# Interface variants of a minibinder against a MarR family regulator

An arginine projects from a helix of the target, a DNA-binding MarR family transcriptional regulator from Desulfobacterales, and meets both helices of a 74-residue starting minibinder. The site around it mixes threonines, acidic loop residues and nonpolar side chains.

Target sequence: MELKDCIVFLLAKNSQAGYRFWGNYIADLEVTTVQAMLLILLGREEGQTSRQLGEQTQLDSATVSGIIDRLVGMKLVTRKRSPEDRRAILLFLTDLGRTKALDLDRRFEEAHQAFLADFSPEEQEVFRGFLKRLQDTHGAIR

Starting binder sequence: PSPEALPQILGYLRQLRPLLDQMAAIEIEMFQLGPGGPGLDELRRRYAEVSVQYDAVAKKKDAVIEADEAARAQ

The predicted pose of the binder on its target:
């Protein structure tokens, strides 16, 4: 098997291409790809914890909290204590944060569609399914 | 922005871009390591340090923008 046909090599190279592709769609918005991802997730469901965001992004809660500190400094995110559990810190968007998250979400959807444009919807579903099966088998963090 | 403010704003944007790129690079390293990976404490420390530098420059840029907007509104 040629190295260029090795699945691990192909996944690594396409991950790099994906990060570049998405970065270009948001370059003017003064956020990193991971900061954008966190803003998008909060825009879809506000009131999440750092742990919940970590589960969705495969980052630990301390790492997410440090990136959230950045977003709070940018006045895009605020922290509030949960009225139902005073030990839980919930994350919300500011008005500026909601505006930016909506723009980022739209650009993310456009970039995703453009990145996969050579594949039919059926091919995309099969491809996504294969990647998820690999993740279910090998991707668990232990 | 006015002709007086624009060069200052552009100068700050030139300073901010490398800091944003550094944060992005650190985030990719943290992402690749995953939860509980070795060296995450050092990466978090470096990220916080770059974030402080970014804030210092961003505050100067924002002050120029706010002053220019106030002047043009009068």
């Amino acid at each position: 098997m040629e190295l260029k046909d090795c699945i691990v090599f192909l996944l690594a190279k396409n991950s790099q291409a994906g990060y570049r592709f998405w970065g270009n769609y948001i370059a003017d918005l003064e956020v990193t790809t991971v900061q954008a991802m966190l803003l998008i997730l909060l825009g879809r469901e506000e009131g999440q914890t750092s742990r919940q965001l970590g589960e969705q992004t495969q980052l630990d809660s301390a790492t997410v909290s440090g990136i959230i500190d950045r977003l709070v400094g940018m006045k895009l995110v605020t922290r509030k204590r949960s009225p139902e559990d005073r030990r839980a810190i919930l994350l919300f968007l500011t008005d500026l944060g909601r505006t930016k998250a909506l723009d980022l979400d739209r650009r993310f959807e456009e970039a995703h569609q453009a990145f996969l444009a050579d594949f039919s919807p059926e091919e995309q579903e099969v491809f996504r399914g294969f990647l998820k099966r690999l993740q279910d088998t090998h991707g668990a963090i232990r | 922005p006015s002709p007086e403010a624009l060069p200052q704003i552009l100068g700050y944007l030139r300073q901010l871009r490398p800091l944003l790129d550094q944060m992005a690079a650190i985030e990719i390293e943290m992402f690749q390591l995953g939860p509980g990976g070795p060296g995450l404490d050092e990466l978090r420390r470096r990220y916080a340090e770059v974030s402080v530098q970014y804030d210092a420059v961003a505050k100067k840029k924002d002050a120029v923008i706010e002053a220019d907007e106030a002047a043009r509104a009068q």

All structures and effects on binding described here are computed rather than measured. Each variant is built on the best design so far and compared with it. Target residues are labelled as such, as in target R70, the arginine above; all others belong to the binder.

## The two helices facing target T32, I67 and R70

The first variant combines E27L, L40F and Y47W. E27, in helix 1, hydrogen-bonds to target T32 and lies against target V34 and I67. In helix 2, L40 grazes target D60 and T63, while Y47 hydrogen-bonds to target Q35 and contacts target I67. Against the target, this variant is predicted to perform far worse than the starting design. It cannot be placed reliably, so its contacts are unknown. Lost hydrogen bonds or added bulk could be responsible.

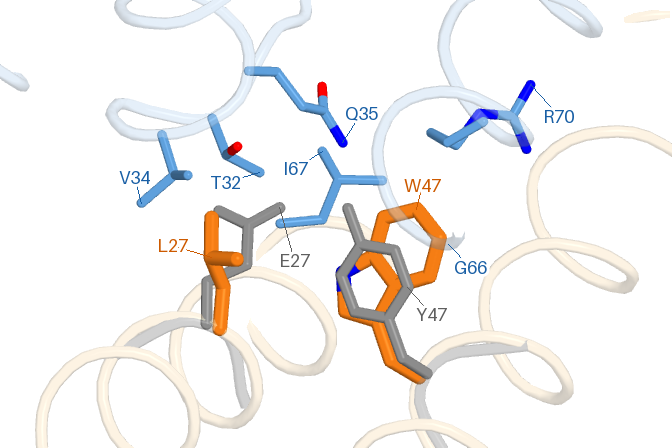
E27L and Y47W are overlaid on the earlier pose near target T32, Q35 and I67, with old side chains gray, new ones orange and target residues blue. The close-ups each come from a single predicted structure, whose polar contacts are dashed; the description keeps to bonds found in a majority of the models.

The next changes are G36N, Y47M and S51D. G36, in the connecting loop, brushes target D60; Y47 hydrogen-bonds to target Q35, and S51, in helix 2, to target R70. As a result of these changes, predicted affinity falls. D51 forms a salt bridge with target R70 and Y54 reaches target M74, but neither N36 nor M47 holds a contact, and L20, P35 and R44 lose some packing. These losses plausibly outweigh the new charge pair.

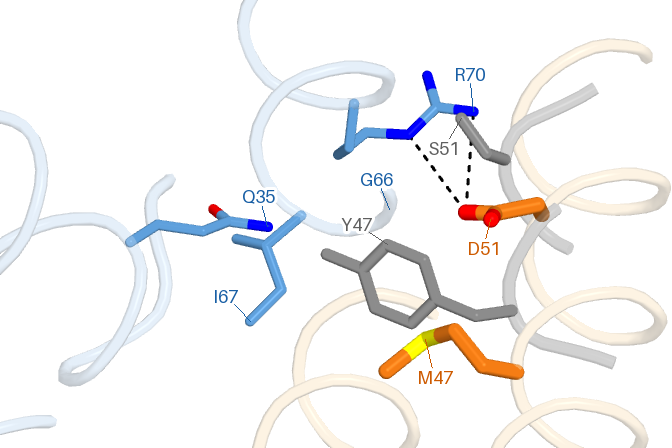
Y47M and S51D are shown with target Q35, G66, I67 and R70.

A24L and E27K alter adjacent turns of helix 1, where A24 rests against target T32 and E27 hydrogen-bonds to it. The main point about this pair is that it greatly weakens the modelled interaction. No dependable binding geometry emerges. Lysine cannot accept a hydrogen bond as glutamate does, and leucine may crowd the space that alanine fills.

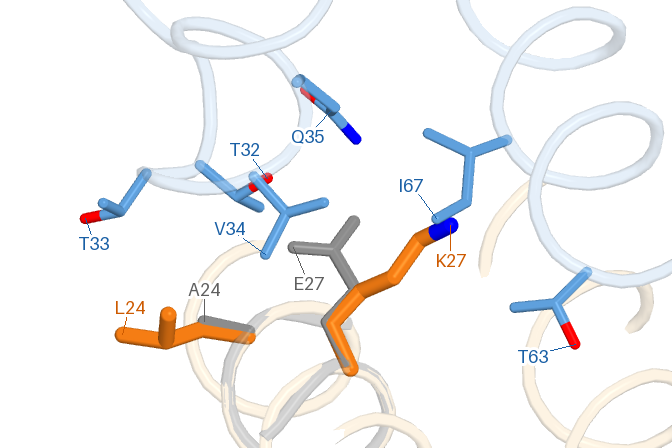
E27K and A24L are overlaid on the earlier pose near target T32, V34 and I67.

Another variant carries E27R, F31L and D55K. Besides the E27 bond to target T32, this involves the helix 1 ring of F31, set against target Y19 and L59, and the salt bridge from D55 in helix 2 to target R70. The net result is much poorer predicted binding. The complex is too uncertain to assign contacts, although turning two acids into bases near a target arginine may create repulsion.

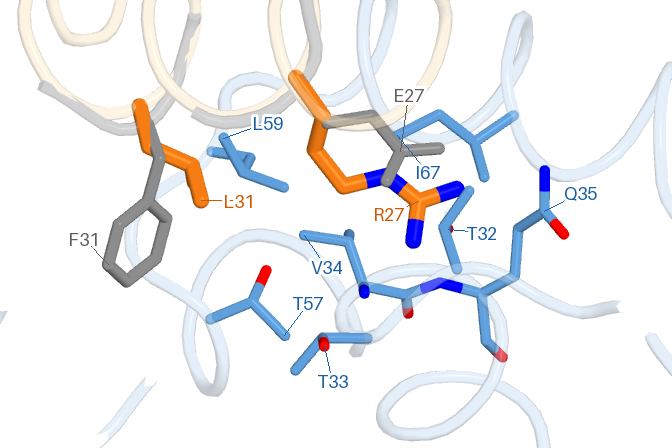
E27R and F31L are overlaid on the earlier pose near target T32, V34, L59 and I67.

A24M, E27R and Y54P replace two neighbours of target T32 and a helix 2 tyrosine that skims target E30 and R70. The variant performs far worse in the prediction than the starting design, which remains the best so far. Again its position is unresolved. Proline probably disturbs the helix, which would compound the loss of the glutamate.

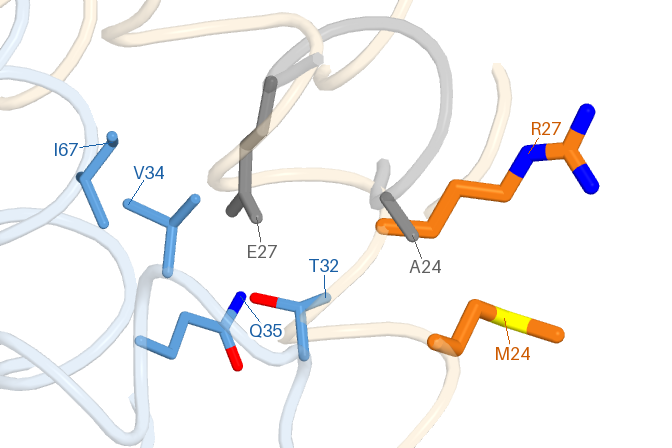
E27R and A24M are overlaid on the earlier pose near target T32, V34, Q35 and I67.

## Helix 1 along target E30 and Y19

L13K changes a helix 1 leucine at the fringe of the interface, in marginal contact with target E30. As a result, predicted affinity rises, and K13 is carried forward. The lysine also only grazes target E30, and P35 loses contact with target I141, so direct contacts do not explain the gain. Longer-range attraction to the acid is one possibility.

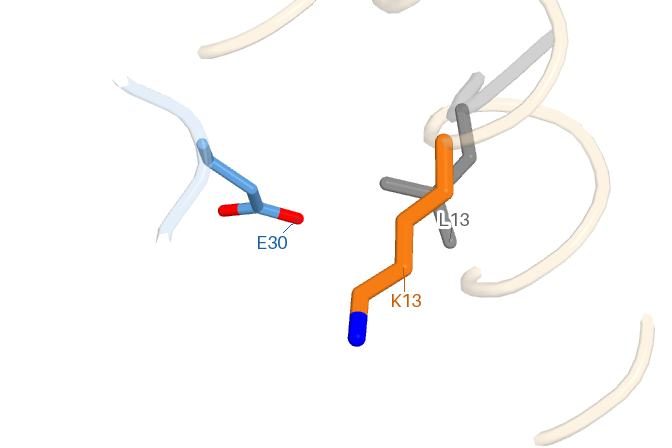
L13K is shown with target E30.

L20R and M23I follow, both in helix 1. L20 lies across target E30, V31 and T32, and M23 leans on target R70. The notable effect is a stronger modelled interaction, and both changes are kept. I23 retains the contact with target R70, while R20 only brushes target E30. E27 now lies against target Q35 and hydrogen-bonds to it, as Y47 gives up its own bond there. This rearrangement or the positive charge near target E30 may help, but neither change is tested alone.

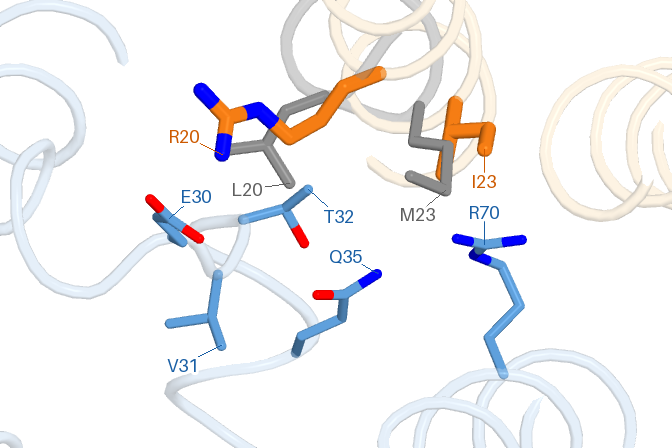
L20R and M23I are shown with target E30, V31, T32, Q35 and R70.

R20I, I28Y and Q32M replace that arginine near target E30 and two later helix 1 residues that both touch target Y19. On balance, predicted binding is about the same, and the changes are not kept. Y28 spans target Q16 and Y19, whereas I20 merely skims target T32 and R70, and M32 target S15. Added packing at position 28 may offset what position 32 loses.

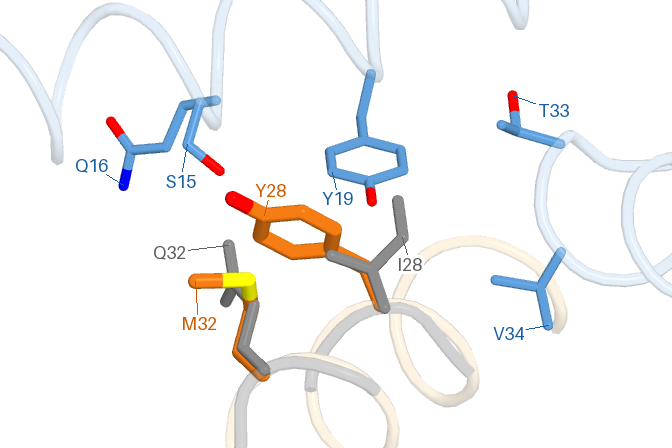
I28Y and Q32M are shown with target S15, Q16 and Y19.

## Polar contacts at target T32 and D60, and the helix 2 surface

E27L is next made alone. In the best design so far, E27 hydrogen-bonds to target T32 and Q35 and nestles against target V34 and I67. The variant is predicted to perform far worse against the target. No reliable bound arrangement remains. Leucine could in principle suit the nonpolar neighbours, so the carboxylate and its hydrogen bonds appear to be what this position needs.

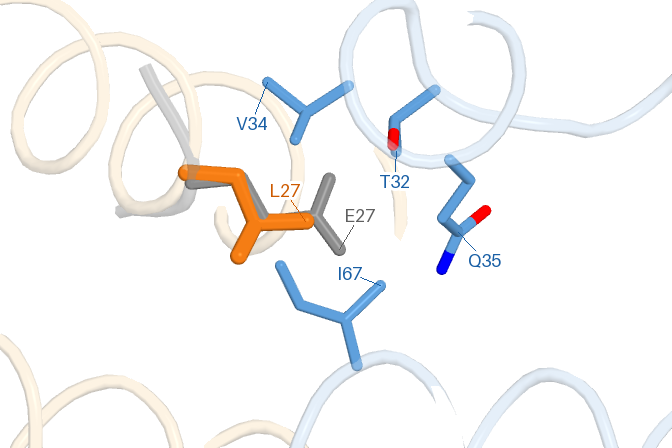
E27L is shown with target T32, V34, Q35 and I67.

R44F replaces a helix 2 arginine that forms a salt bridge with target D60, hydrogen-bonds to target T63 and lies along target A62 and T63. With this change, predicted affinity drops sharply. Phenylalanine still covers target A62 and T63 but makes neither polar interaction. Elsewhere, R20 gains contact with target V31 and E27 loses packing against target Q35. Covering this patch seems insufficient without the charge pair and hydrogen bond.

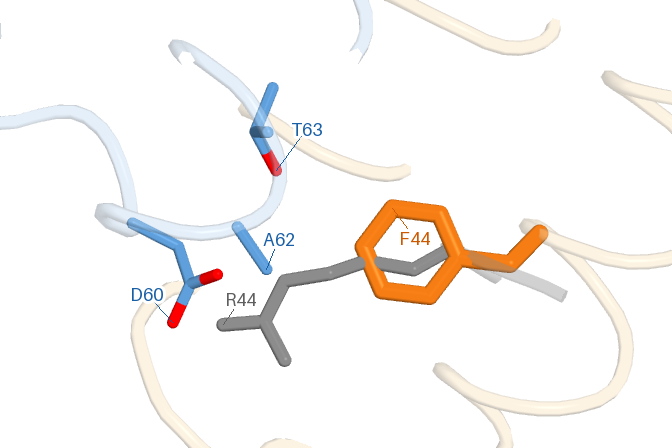
R44F is shown with target D60, A62 and T63.

E27T, R44D and Y54E together alter the partner of target T32 and Q35, the partner of target D60, and a tyrosine at the edge of target R70. Their chief effect is to weaken the computed interaction severely. The binder has no trustworthy placement. Threonine is probably too short to stand in for glutamate, and D44 would face a like charge in target D60.

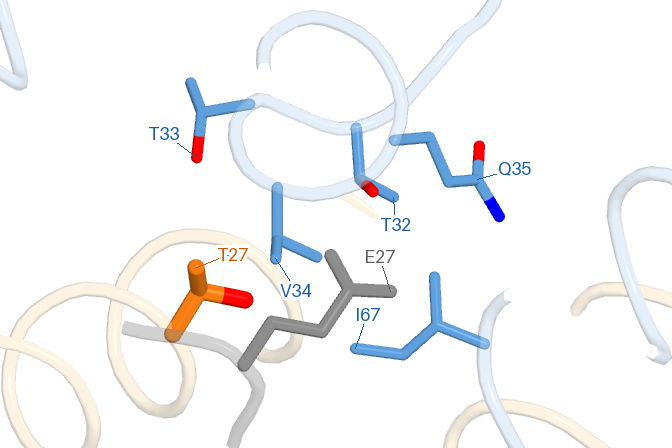
E27T is shown with target T32, V34, Q35 and I67.

Q53E adds a negative charge at a helix 2 position with no persistent target contact. In sum, predicted binding is essentially unaffected, and Q53 stays. The glutamate does not engage the target either, which probably explains why it is tolerated.

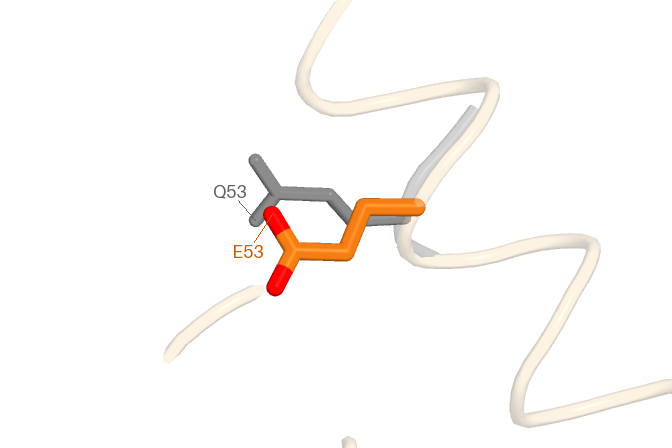
Q53E is shown with no target residue close enough to draw.

R44M puts a flexible, neutral chain in place of the arginine that bonds to target D60 and T63. This variant is expected to perform worse than the best design so far. Methionine keeps only the contact with target A62. As with phenylalanine, the missing polar interactions are the likely cause, although the penalty here is smaller.

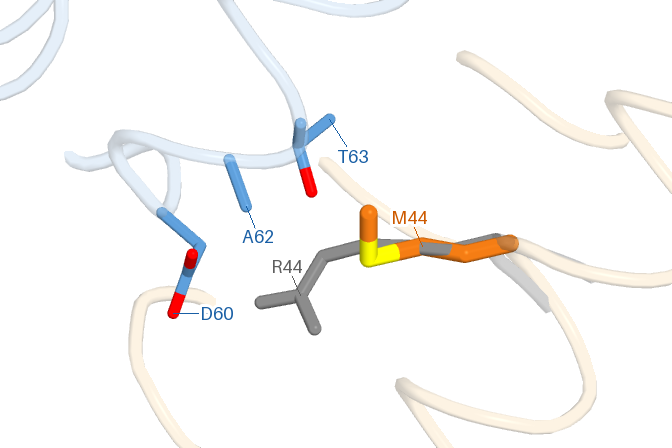
R44M is shown with target D60, A62 and T63.

## The patch around target L59 and its flanks

F31Y, R44M and Y54V come next. F31 sits among target Y19, M37 and L59, R44 pairs with target D60, and Y54 grazes target R70. As a result of the three changes, much predicted affinity is lost. Y31 hydrogen-bonds to the backbone of target T57 and stays on target L59 but leaves target Y19 and M37. M44 touches only target T63, and I23 and E27 lose packing. V54 settles against target R70 and K61 forms a salt bridge with target E30, but these gains apparently cannot compensate.

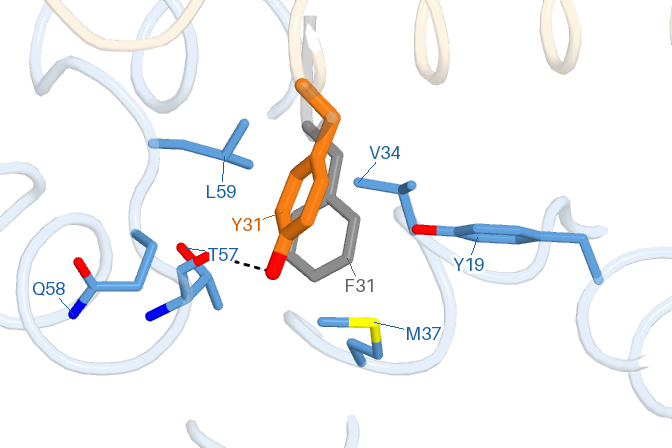
F31Y is shown with target Y19, M37, T57 and L59.

I23L, E27V and L40R change residues that contact, respectively, target R70, the pocket at target T32 and Q35, and target D60. The key observation is that they greatly weaken the predicted interaction. No credible complex is obtained. Valine, like leucine, lacks a hydrogen-bonding side chain, so position 27 could account for the result, though the other changes may contribute.

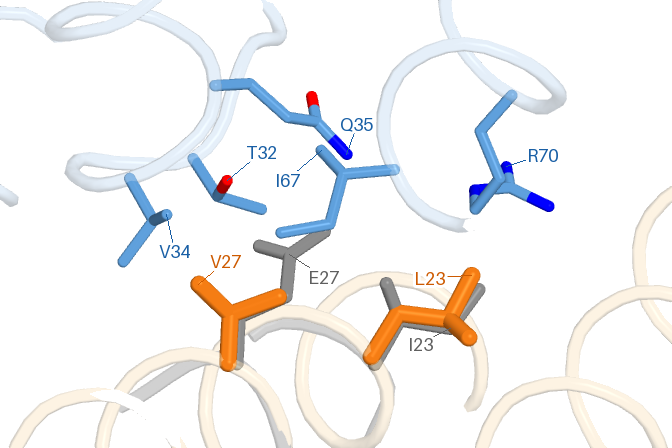
E27V and I23L are overlaid on the earlier pose near target T32, Q35, I67 and R70.

F31Q, L40M and Y54Q replace the ring beside target Y19, M37 and L59, the leucine against target D60, and the tyrosine near target R70. The overall result is poorer predicted binding. Q31 hydrogen-bonds to target Y19 and the backbone of target T57, and Q54 to target R70. However, M40 makes only glancing contacts, I23 and E27 lose packing, and the G36 backbone loses its bond to target D60. The new hydrogen bonds may not repay the cost of removing polar groups from water.

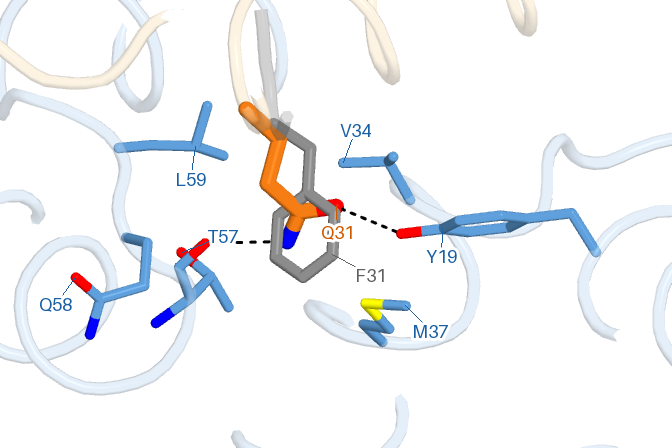
F31Q is shown with target Y19, M37, T57 and L59.

I28Y, F31L and S51D combine changes seen in separate earlier variants. I28 touches target Y19, F31 meets target Y19, M37 and L59, and S51 rests against target R70. Against the target, this variant is predicted to perform better than the best design so far, and all three changes are kept.

Y28 lies against target Q16 and Y19 and hydrogen-bonds to target S15 and the backbone of target Q16. L31 fits against target V34 and L59, and D51 forms a salt bridge with target R70. K13 now pairs with target E30 and R20 reaches target V31, while I23 leaves target R70 and E27 leaves target Q35. The smaller leucine may make room for the tyrosine, but no single change can be credited. Their different companions may explain why the earlier variants bring no gain.

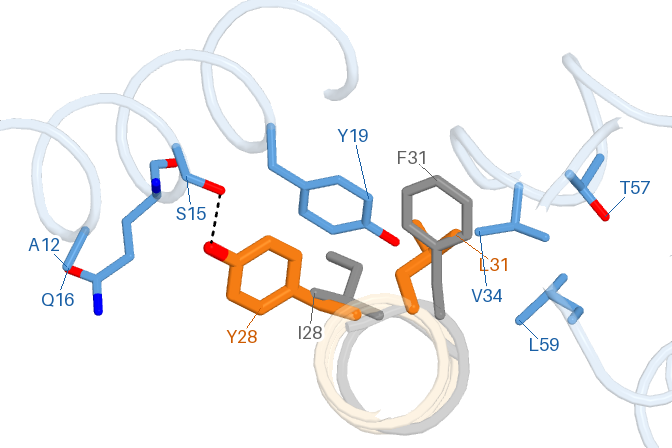
F31L and I28Y are shown with target S15, Q16, Y19, V34 and L59.

## The whole interface

The best design overall carries L13K, L20R, M23I, I28Y, F31L and S51D. It is predicted to bind far better than the starting design, and its interface is modelled with confidence.

Final binder sequence: PSPEALPQILGYKRQLRPLRDQIAAIEYEMLQLGPGGPGLDELRRRYAEVDVQYDAVAKKKDAVIEADEAARAQ

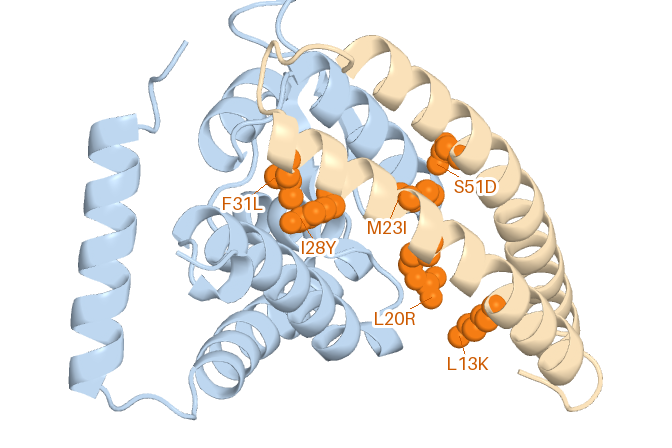
The final complex shows the target in pale blue and the binder in pale orange, with side chains that differ from the start as orange spheres.

The predictions favor two polar anchors: a glutamate at position 27 that hydrogen-bonds to target T32, and an arginine at 44 that engages target D60 and T63. Every variant replacing either fares worse, including single changes. At the rim, they favor lysine at 13 near target E30.

Support for the remaining positions comes from combined changes and is less direct. It points to arginine at 20 near target E30, acids at 51 and 55 around target R70, and tyrosine at 28 along target Q16 and Y19, paired with a nonpolar residue at 31 against target L59. Alanine at 24 and tyrosine at 47 are reasonable to retain, while position 53 tolerates an acid. The predictions argue against nonpolar or charge-reversed replacements at the anchors, and against giving up established packing merely to add hydrogen bonds.